Designing an antibody Fv against an Acaryochloris DUF1830 protein

The site on this DUF1830 domain-containing protein from Acaryochloris posed a mixed chemical problem. Arginines projected from a short helix and a loop, while nearby strands placed acidic side chains among hydrophobic ones. A binder had to cover the greasy surface without leaving buried charges of either sign unpaired.

Target sequence: MIKTLESQPTQLTFCSYCNPSPRVQVVRITNIKNWYFERVVFPQQTLVFDAPRTAHLEIHSSEIATAIQVDCIPCRRLAVKTV

Starting Fv: VH: EVQLVESGGGLVQPGGSLRLSCAASGFTFSDYEMNWVRQAPGKGLEWVGEILSKKNLYTTHYAESVKGRFTISRDDSKNSLYLQMNSLKTEDTAVYYCARGPGAYTYGSPYKNLFDPWGQGTTVTVSS VL: DIVMTQTPLSLSVTPGQPASISCKSSQSLWLSKDKIFLNWVLQKPGQSPQRLIYEGSNRSSGVPDRFSGSGSGTDFTLKISRVEAEDVGVYYCMQSYDLYTFGQGTKLEIK

Predicted complex (target, then binder):
Amino acid sequence: MIKTLESQPTQLTFCSYCNPSPRVQVVRITNIKNWYFERVVFPQQTLVFDAPRTAHLEIHSSEIATAIQVDCIPCRRLAVKTV
Amino acid sequence: EVQLVESGGGLVQPGGSLRLSCAASGFTFSDYEMNWVRQAPGKGLEWVGEILSKKNLYTTHYAESVKGRFTISRDDSKNSLYLQMNSLKTEDTAVYYCARGPGAYTYGSPYKNLFDPWGQGTTVTVSS
Amino acid sequence: DIVMTQTPLSLSVTPGQPASISCKSSQSLWLSKDKIFLNWVLQKPGQSPQRLIYEGSNRSSGVPDRFSGSGSGTDFTLKISRVEAEDVGVYYCMQSYDLYTFGQGTKLEIK
Repeated sequence: MIKTLESQPTQLTFCSYCNPSPRVQVVRITNIKNWYFERVVFPQQTLVFDAPRTAHLEIHSSEIATAIQVDCIPCRRLAVKTV
Repeated sequence: EVQLVESGGGLVQPGGSLRLSCAASGFTFSDYEMNWVRQAPGKGLEWVGEILSKKNLYTTHYAESVKGRFTISRDDSKNSLYLQMNSLKTEDTAVYYCARGPGAYTYGSPYKNLFDPWGQGTTVTVSS
Repeated sequence: DIVMTQTPLSLSVTPGQPASISCKSSQSLWLSKDKIFLNWVLQKPGQSPQRLIYEGSNRSSGVPDRFSGSGSGTDFTLKISRVEAEDVGVYYCMQSYDLYTFGQGTKLEIK
């Protein structure tokens, strides 16, 4: 495995994202080296996850014939802190 | 008419503490992230920190220069933003502005209201 | 940390002439053509800052057409097609990609 003694990015943020649309979404993080993240999020589903503060969550919406990127949200804006 | 008004500035000695307030009106305060920005005399703008909305459990982020010394809080029932400044240094001397951030949990164009508006500022002088 | 570098730091312009301010970021502020994490702020003398441009090229309400923002990746430009006396002040670019960072400012004066 190429995953070296280089650990995760220096700081992880606990995040929450809710799909506000009536359509299924696929969300991805692509801007962080060696960070692989992709999830399906159903309408009104809340997804919780860890991500580097500098990560951006790409929001891809399924249209009838195509999936298109509709948003890109800095994960720090999705941050929640635990009690 | 969206408005932000800072208060609480003054003269304080190094090592001292001061609490700034920002009163918001003309918009649904609880829906927005909020920011503090400062400007030292004759210098440029420096972001100090942010506080997210209730949905994000009021999570805060800070510039490295103030981390551990400054604490941002808000009271949504009073439409108020606060900055608690401890262990003040002479380099903290500045005009402090509050500024509205993006709407929390927004989809589409969240940055339409980013740093719009700003308050008039309140002056903090840290001097022996 | 993302460093924002503005040039020039000072600009003296004859009324009616164009002005151009450059802003460079230490890393890309763009993930797609529709999401540009670069903004422009103006501080007129004796006033609080006001936002001029958000998301690279969108003018704030009330900002005249003579102001335009452009650029992508790491290189961004604010242009004023015809400078007027009321445009005097300090212009800052600001990244919103990771937290917020301002450039050093560009002081615009009328000659």

All structures and outcomes here were computed, so statements about binding describe the quality of a predicted interface and were never tested by experiment. Residues are numbered sequentially along each chain, rather than by an antibody scheme.

Round 1 made the light-chain substitution S32I, and predicted binding improved. The serine, in CDR-L1, had only grazed the target's Gln69, whereas isoleucine rested against both Gln69 and Asp71. Even polar residues offer carbon atoms for packing, and the larger side chain probably took advantage of them. This design became the running best.

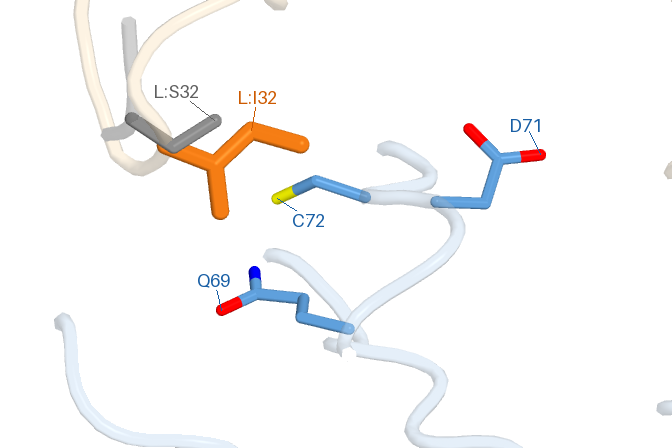
Light-chain S32I beside target Gln69, Asp71 and Cys72, with the old side chain in gray, the new one in orange and target residues in blue. Dashes in these pictures mark polar contacts in a single prediction; only those that persist from model to model count as bonds in the text.

Round 2 paired heavy-chain Y107M with light-chain F37N and scored below the running best. The CDR-H3 tyrosine had touched target Pro20, and the CDR-L1 phenylalanine had lain against target His56 and Pro74. Neither replacement held a steady contact. Aromatic faces suit proline and histidine rings, so either loss could have mattered, despite new contacts from heavy-chain Tyr105 and Thr106.

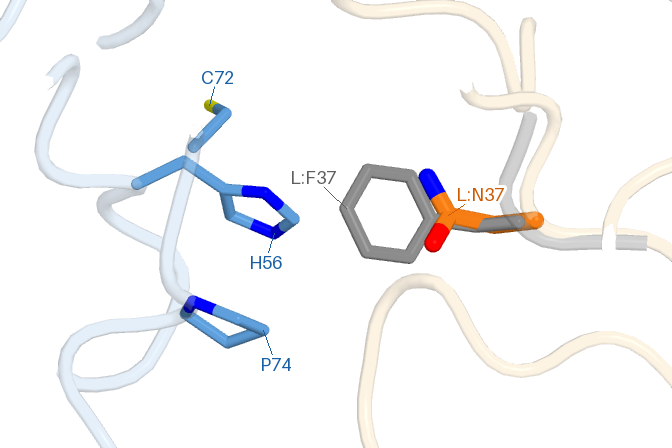
Light-chain F37N with target His56, Cys72 and Pro74.

Round 3 combined heavy-chain L52F, Y58E and A104V with light-chain Y97R, and predicted binding was greatly reduced. Heavy-chain Leu52 and, more loosely, Ala104 had bordered target Arg77, while the backbone of heavy-chain Tyr58 had bonded to target Lys81. Light-chain Tyr97 had engaged target Asn31 and His56. The variant could not be placed reliably on the target, so the damage could not be traced to one substitution.

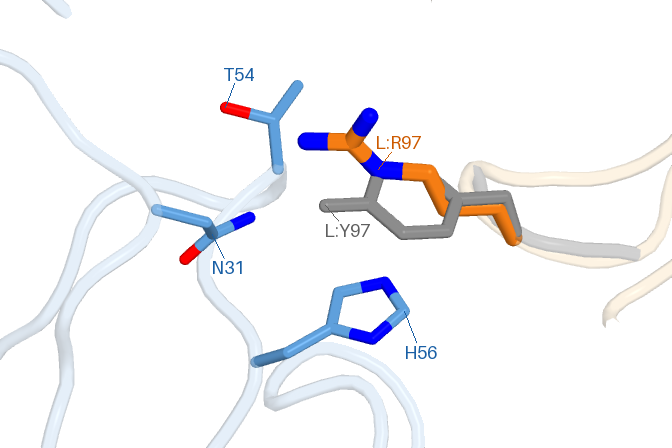
Light-chain Y97R, laid onto the earlier design's pose, with target Asn31, Thr54 and His56.

Round 4 tested light-chain F37V alone, which gave a much poorer predicted binder. Valine kept the position hydrophobic but lost the contacts with target His56 and Pro74. Its short, branched side chain apparently could not span the distance that the phenyl ring had covered.

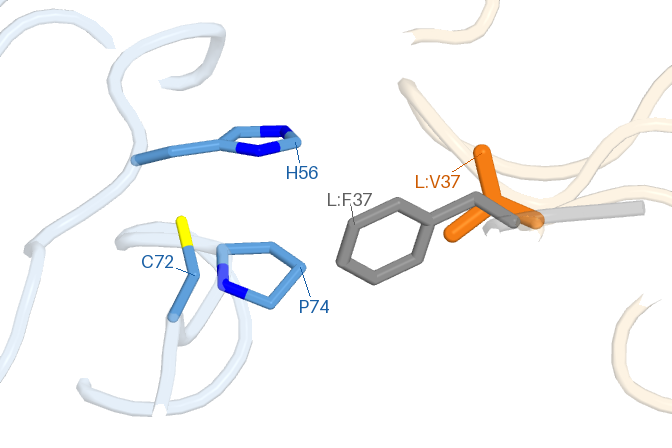
Light-chain F37V with target His56, Cys72 and Pro74.

In round 5, light-chain F37W scored below the running best. Tryptophan still met target His56 and Pro74, and heavy-chain Tyr107 gained a hydrogen bond to target Gln25, so the contacts did not explain the decline. The bulkier ring may have fitted less comfortably, although it cost less than valine had.

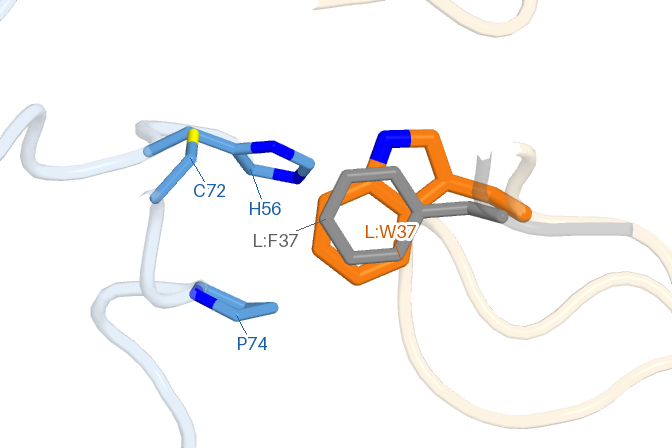
Light-chain F37W with target His56, Cys72 and Pro74.

Round 6 introduced heavy-chain N56I and light-chain K35F, sharply reducing predicted binding. The CDR-H2 asparagine had hydrogen-bonded to the target backbone at Arg77 and Ala79, and the CDR-L1 lysine had formed a salt bridge with target Asp71. Isoleucine instead lay along target Leu78 to Val80, and phenylalanine along target Gln69 to Cys72. The added packing seemed a poor exchange for matched polar interactions, though several contacts elsewhere also disappeared.

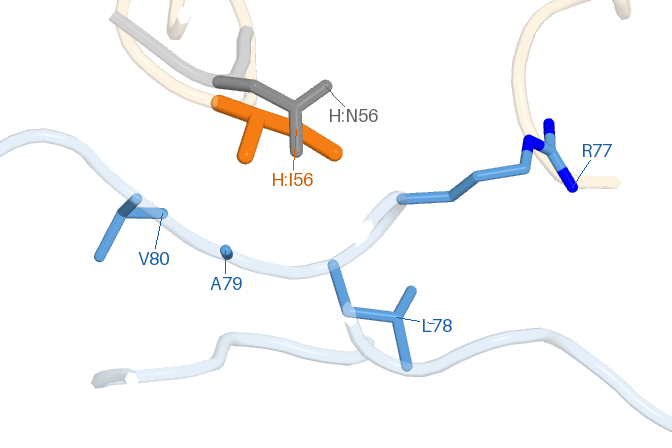
Heavy-chain N56I with target Arg77, Leu78, Ala79 and Val80.

Round 7, with heavy-chain A104Q and light-chain D98K, scored far below the running best. No dependable model of the complex emerged. The alanine had only brushed target Arg77, but the CDR-L3 aspartate had paired with target Arg53 and touched Thr54. Putting a positive charge opposite that arginine was a likely problem, although the larger glutamine could also have contributed.

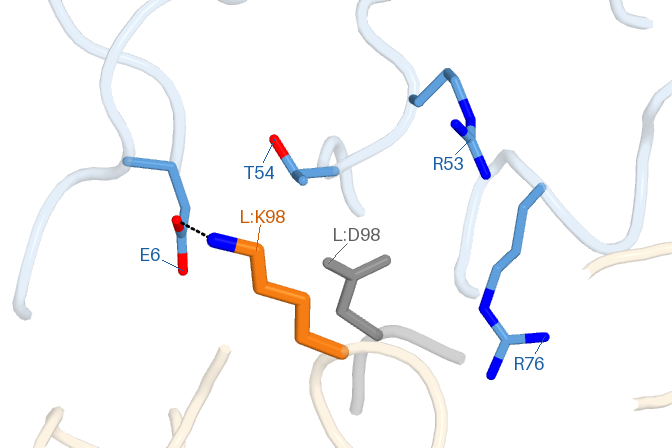
Light-chain D98K with target Glu6, Arg53, Thr54 and Arg76.

Round 8 brought light-chain L31R and D34G and produced a better predicted binder. Arginine preserved the leucine's packing against target Asn31, His56 and Cys72, while adding a hydrogen bond to target Thr30 and a salt bridge with target Glu58. Its hydrocarbon stem can stand in for a hydrophobic residue while its charged tip reaches polar partners. Light-chain Lys33 also came to rest on target Val70. Light-chain position 34 had no lasting contact before or after, but glycine might have helped CDR-L1 adjust, so the credit could not be divided. Both substitutions were carried forward.

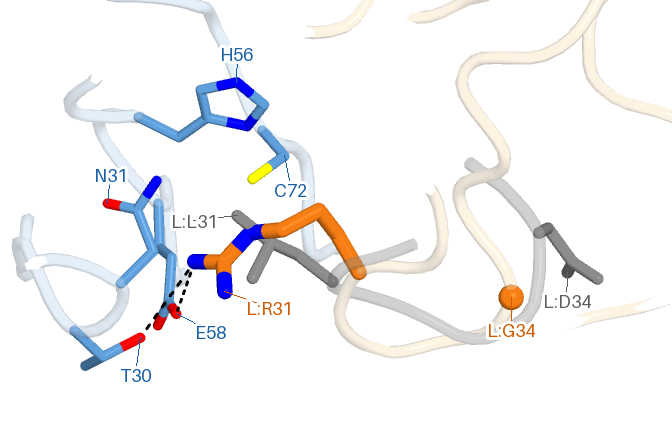
Light-chain L31R and D34G with target Thr30, Asn31, His56, Glu58 and Cys72.

Round 9 joined heavy-chain N56R and Y105W to light-chain R31S and L99F, and predicted binding was greatly reduced. All four original residues had been at the interface. Heavy-chain Asn56 had bonded to the target backbone, and heavy-chain Tyr105 had bonded to target Asp71 while lying among Tyr17, Pro20 and Ile73. Light-chain Leu99 had leaned on target Arg53 and Arg76. Serine could not have reproduced the salt bridge of light-chain Arg31, but without a trustworthy pose the cause remained open.

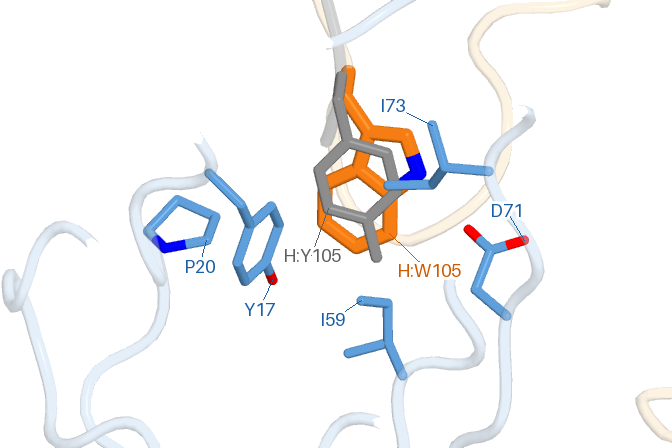
Heavy-chain Y105W, laid onto the earlier design's pose, with target Tyr17, Pro20, Ile59, Asp71 and Ile73.

Round 10 isolated heavy-chain N56R, which scored far below the running best. The compact asparagine amide had reached the backbone of target Arg77 and Ala79, whereas the arginine variant found no convincing placement. In this sequence background, the longer, charged side chain was apparently hard to accommodate.

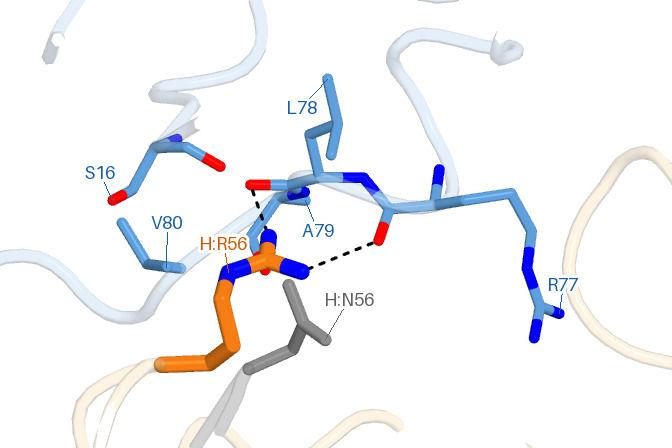
Heavy-chain N56R with target Ser16, Arg77, Leu78, Ala79 and Val80.

Light-chain Y97I, in round 11, made a much poorer predicted binder. Isoleucine retained this CDR-L3 position's packing and backbone hydrogen bond with target His56, but lost the bond to target Asn31. Light-chain Arg31 also lost its links to target Thr30 and Glu58, and light-chain Ile32 came off that glutamate. The tyrosine may therefore have helped position CDR-L1 as well as supplying a hydroxyl.

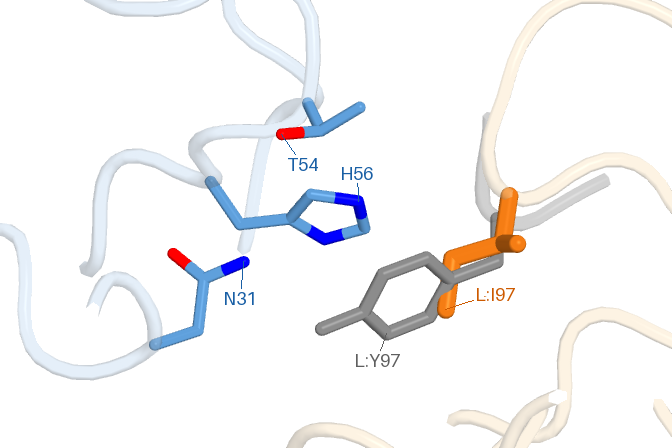
Light-chain Y97I with target Asn31, Thr54 and His56.

Round 12 made the heavy-chain substitutions S53L, N56R, G103P and Y107F, and predicted binding improved. In CDR-H3, Tyr107 had by then touched only target Gln69, while phenylalanine spread across target Ile59, Gln69, Val70 and Asp71, perhaps because it had no hydroxyl to bury. Heavy-chain Pro103 kept the glycine's backbone bond to target Arg77 and may have stiffened the loop. Heavy-chain Tyr105 also reached target Ile59, and the backbone of heavy-chain Pro110 bonded to target Arg77.

In CDR-H2, position 53 still made no steady contact. Heavy-chain Arg56 bonded to the target backbone at Ser16 and Leu78, lay against target Leu78 and Ala79, and paired backbone to backbone with target Lys81. Since the same arginine had been harmful alone, its fit presumably depended on one or more of its companions. All four substitutions entered the running best.

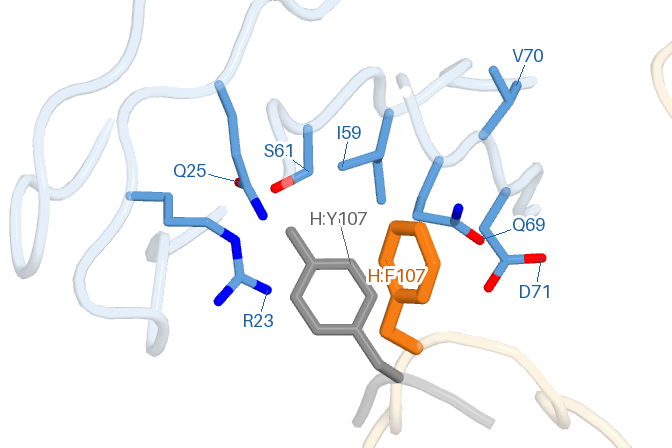
Heavy-chain Y107F with target Arg23, Gln25, Ile59, Ser61, Gln69, Val70 and Asp71.

Round 13 tried light-chain D98F and reduced predicted binding. Phenylalanine touched target Arg53 and Thr54 but could not replace the salt bridge, and heavy-chain Lys67 now sat near that arginine, an unfavorable meeting of positive charges. Heavy-chain Pro110 and Tyr111 also lost contacts. The aspartate's charge seemed more useful than extra surface.

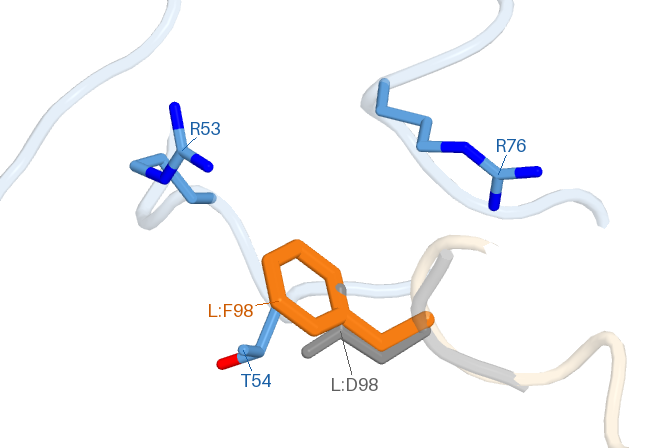
Light-chain D98F with target Arg53, Thr54 and Arg76.

Round 14 combined heavy-chain E33W, R56V and F107L with light-chain Y100K, scoring far below the running best. The substitutions removed the glutamate that paired with target Arg77, and put a positive lysine where tyrosine had bonded to target Arg76. They also shortened the two side chains that had covered target Leu78 and Ile59. Any of these could have hurt, and the modelled complex was too uncertain to distinguish them.

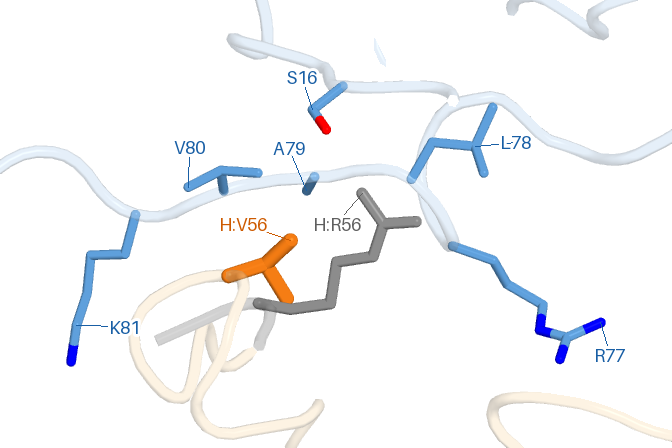
Heavy-chain R56V, laid onto the earlier design's pose, with target Ser16 and Arg77 through Lys81.

In round 15, heavy-chain L57S, P103A and F107Y, together with light-chain I32G, strongly reduced predicted binding. The restored tyrosine made no stable contact, and glycine gave up the isoleucine's packing against target Glu58 and Val70. Serine gained a bond to the backbone of target Lys81 but lost the leucine's contact with Val80, while alanine kept the backbone bond to target Arg77. Lost hydrophobic coverage was a plausible shared cause, along with a broken bond between heavy-chain Gly108 and target Asp71.

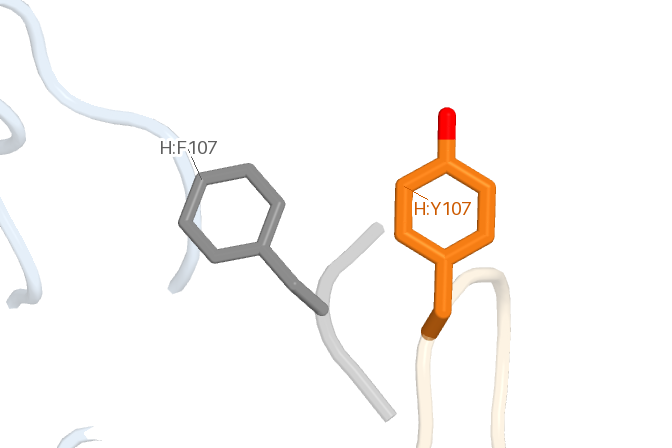
Heavy-chain F107Y, with the old binder laid onto the new pose and no target residue close enough to draw.

Round 16 made heavy-chain Y105F and Y111V, yielding a far poorer predicted binder. Phenylalanine lacked the hydroxyl to bond with target Asp71 and touched only target Ile73, having left Tyr17 and Ile59. Valine lost the other tyrosine's contacts with target Pro74 and Arg77. Both changes looked costly for CDR-H3, but neither was tested alone.

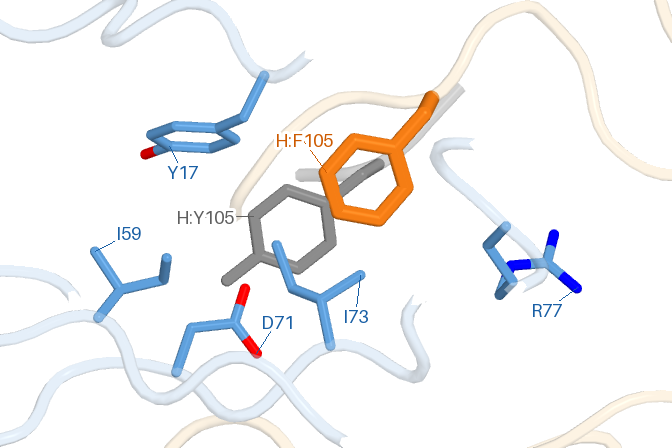
Heavy-chain Y105F with target Tyr17, Ile59, Asp71, Ile73 and Arg77.

Round 17 tested light-chain D98S, which scored below the running best. Serine only skimmed target Thr54 and Arg76, and target Arg53 again lost its salt bridge and lay near heavy-chain Lys67. With both a small and a large neutral residue faring worse than aspartate, the missing charge was the simplest explanation.

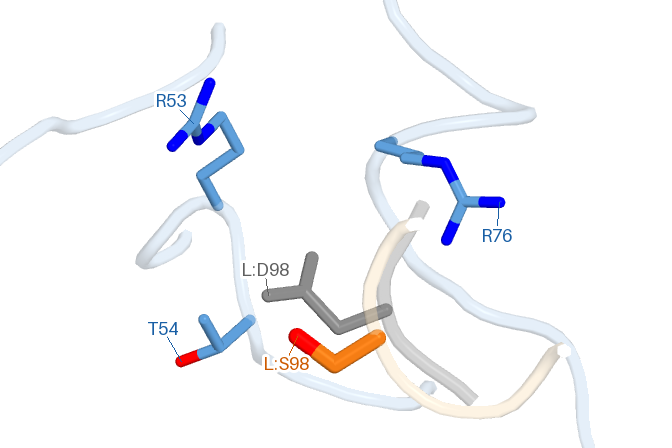
Light-chain D98S with target Arg53, Thr54 and Arg76.

The best design overall came from round 12 and scored far above the start, with a confidently predicted interface. It carried heavy-chain S53L, N56R, G103P and Y107F, and light-chain L31R, S32I and D34G.

Final Fv: VH: EVQLVESGGGLVQPGGSLRLSCAASGFTFSDYEMNWVRQAPGKGLEWVGEILLKKRLYTTHYAESVKGRFTISRDDSKNSLYLQMNSLKTEDTAVYYCARGPPAYTFGSPYKNLFDPWGQGTTVTVSS VL: DIVMTQTPLSLSVTPGQPASISCKSSQSLWRIKGKIFLNWVLQKPGQSPQRLIYEGSNRSSGVPDRFSGSGSGTDFTLKISRVEAEDVGVYYCMQSYDLYTFGQGTKLEIK

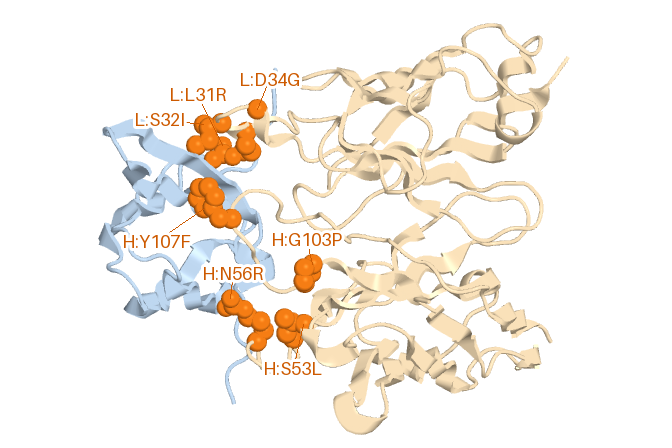
The whole final complex, with the target in pale blue, the binder in pale orange and side chains that differ from the start as orange spheres.

Taken together, the predictions favored giving the site's main charges an opposite partner. Light-chain Asp98 facing target Arg53 had the most direct support. Heavy-chain Glu33 and Glu50 met target Arg77 and Arg76, and light-chain Arg31 and Lys35 met target Glu58 and Asp71, although those pairs were not tested singly.

Between the charges, the predictions favored closely fitted rings and hydrophobic groups. On the light chain, that meant isoleucine at 32, phenylalanine at 37 against target His56 and Pro74, and tyrosine at 97 beside target Asn31. On the heavy chain, grouped substitutions pointed to tyrosines at 105 and 111 and phenylalanine at 107. Heavy-chain position 56 appeared to need hydrogen bonds to the target backbone, from asparagine or from an arginine accompanied by Leu53, Pro103 and Phe107 on the same chain. The changes to avoid, according to the predictions, were shrinking the contacting aromatics, trading polar pairs for hydrophobic bulk, and placing positive charges opposite the target's arginines.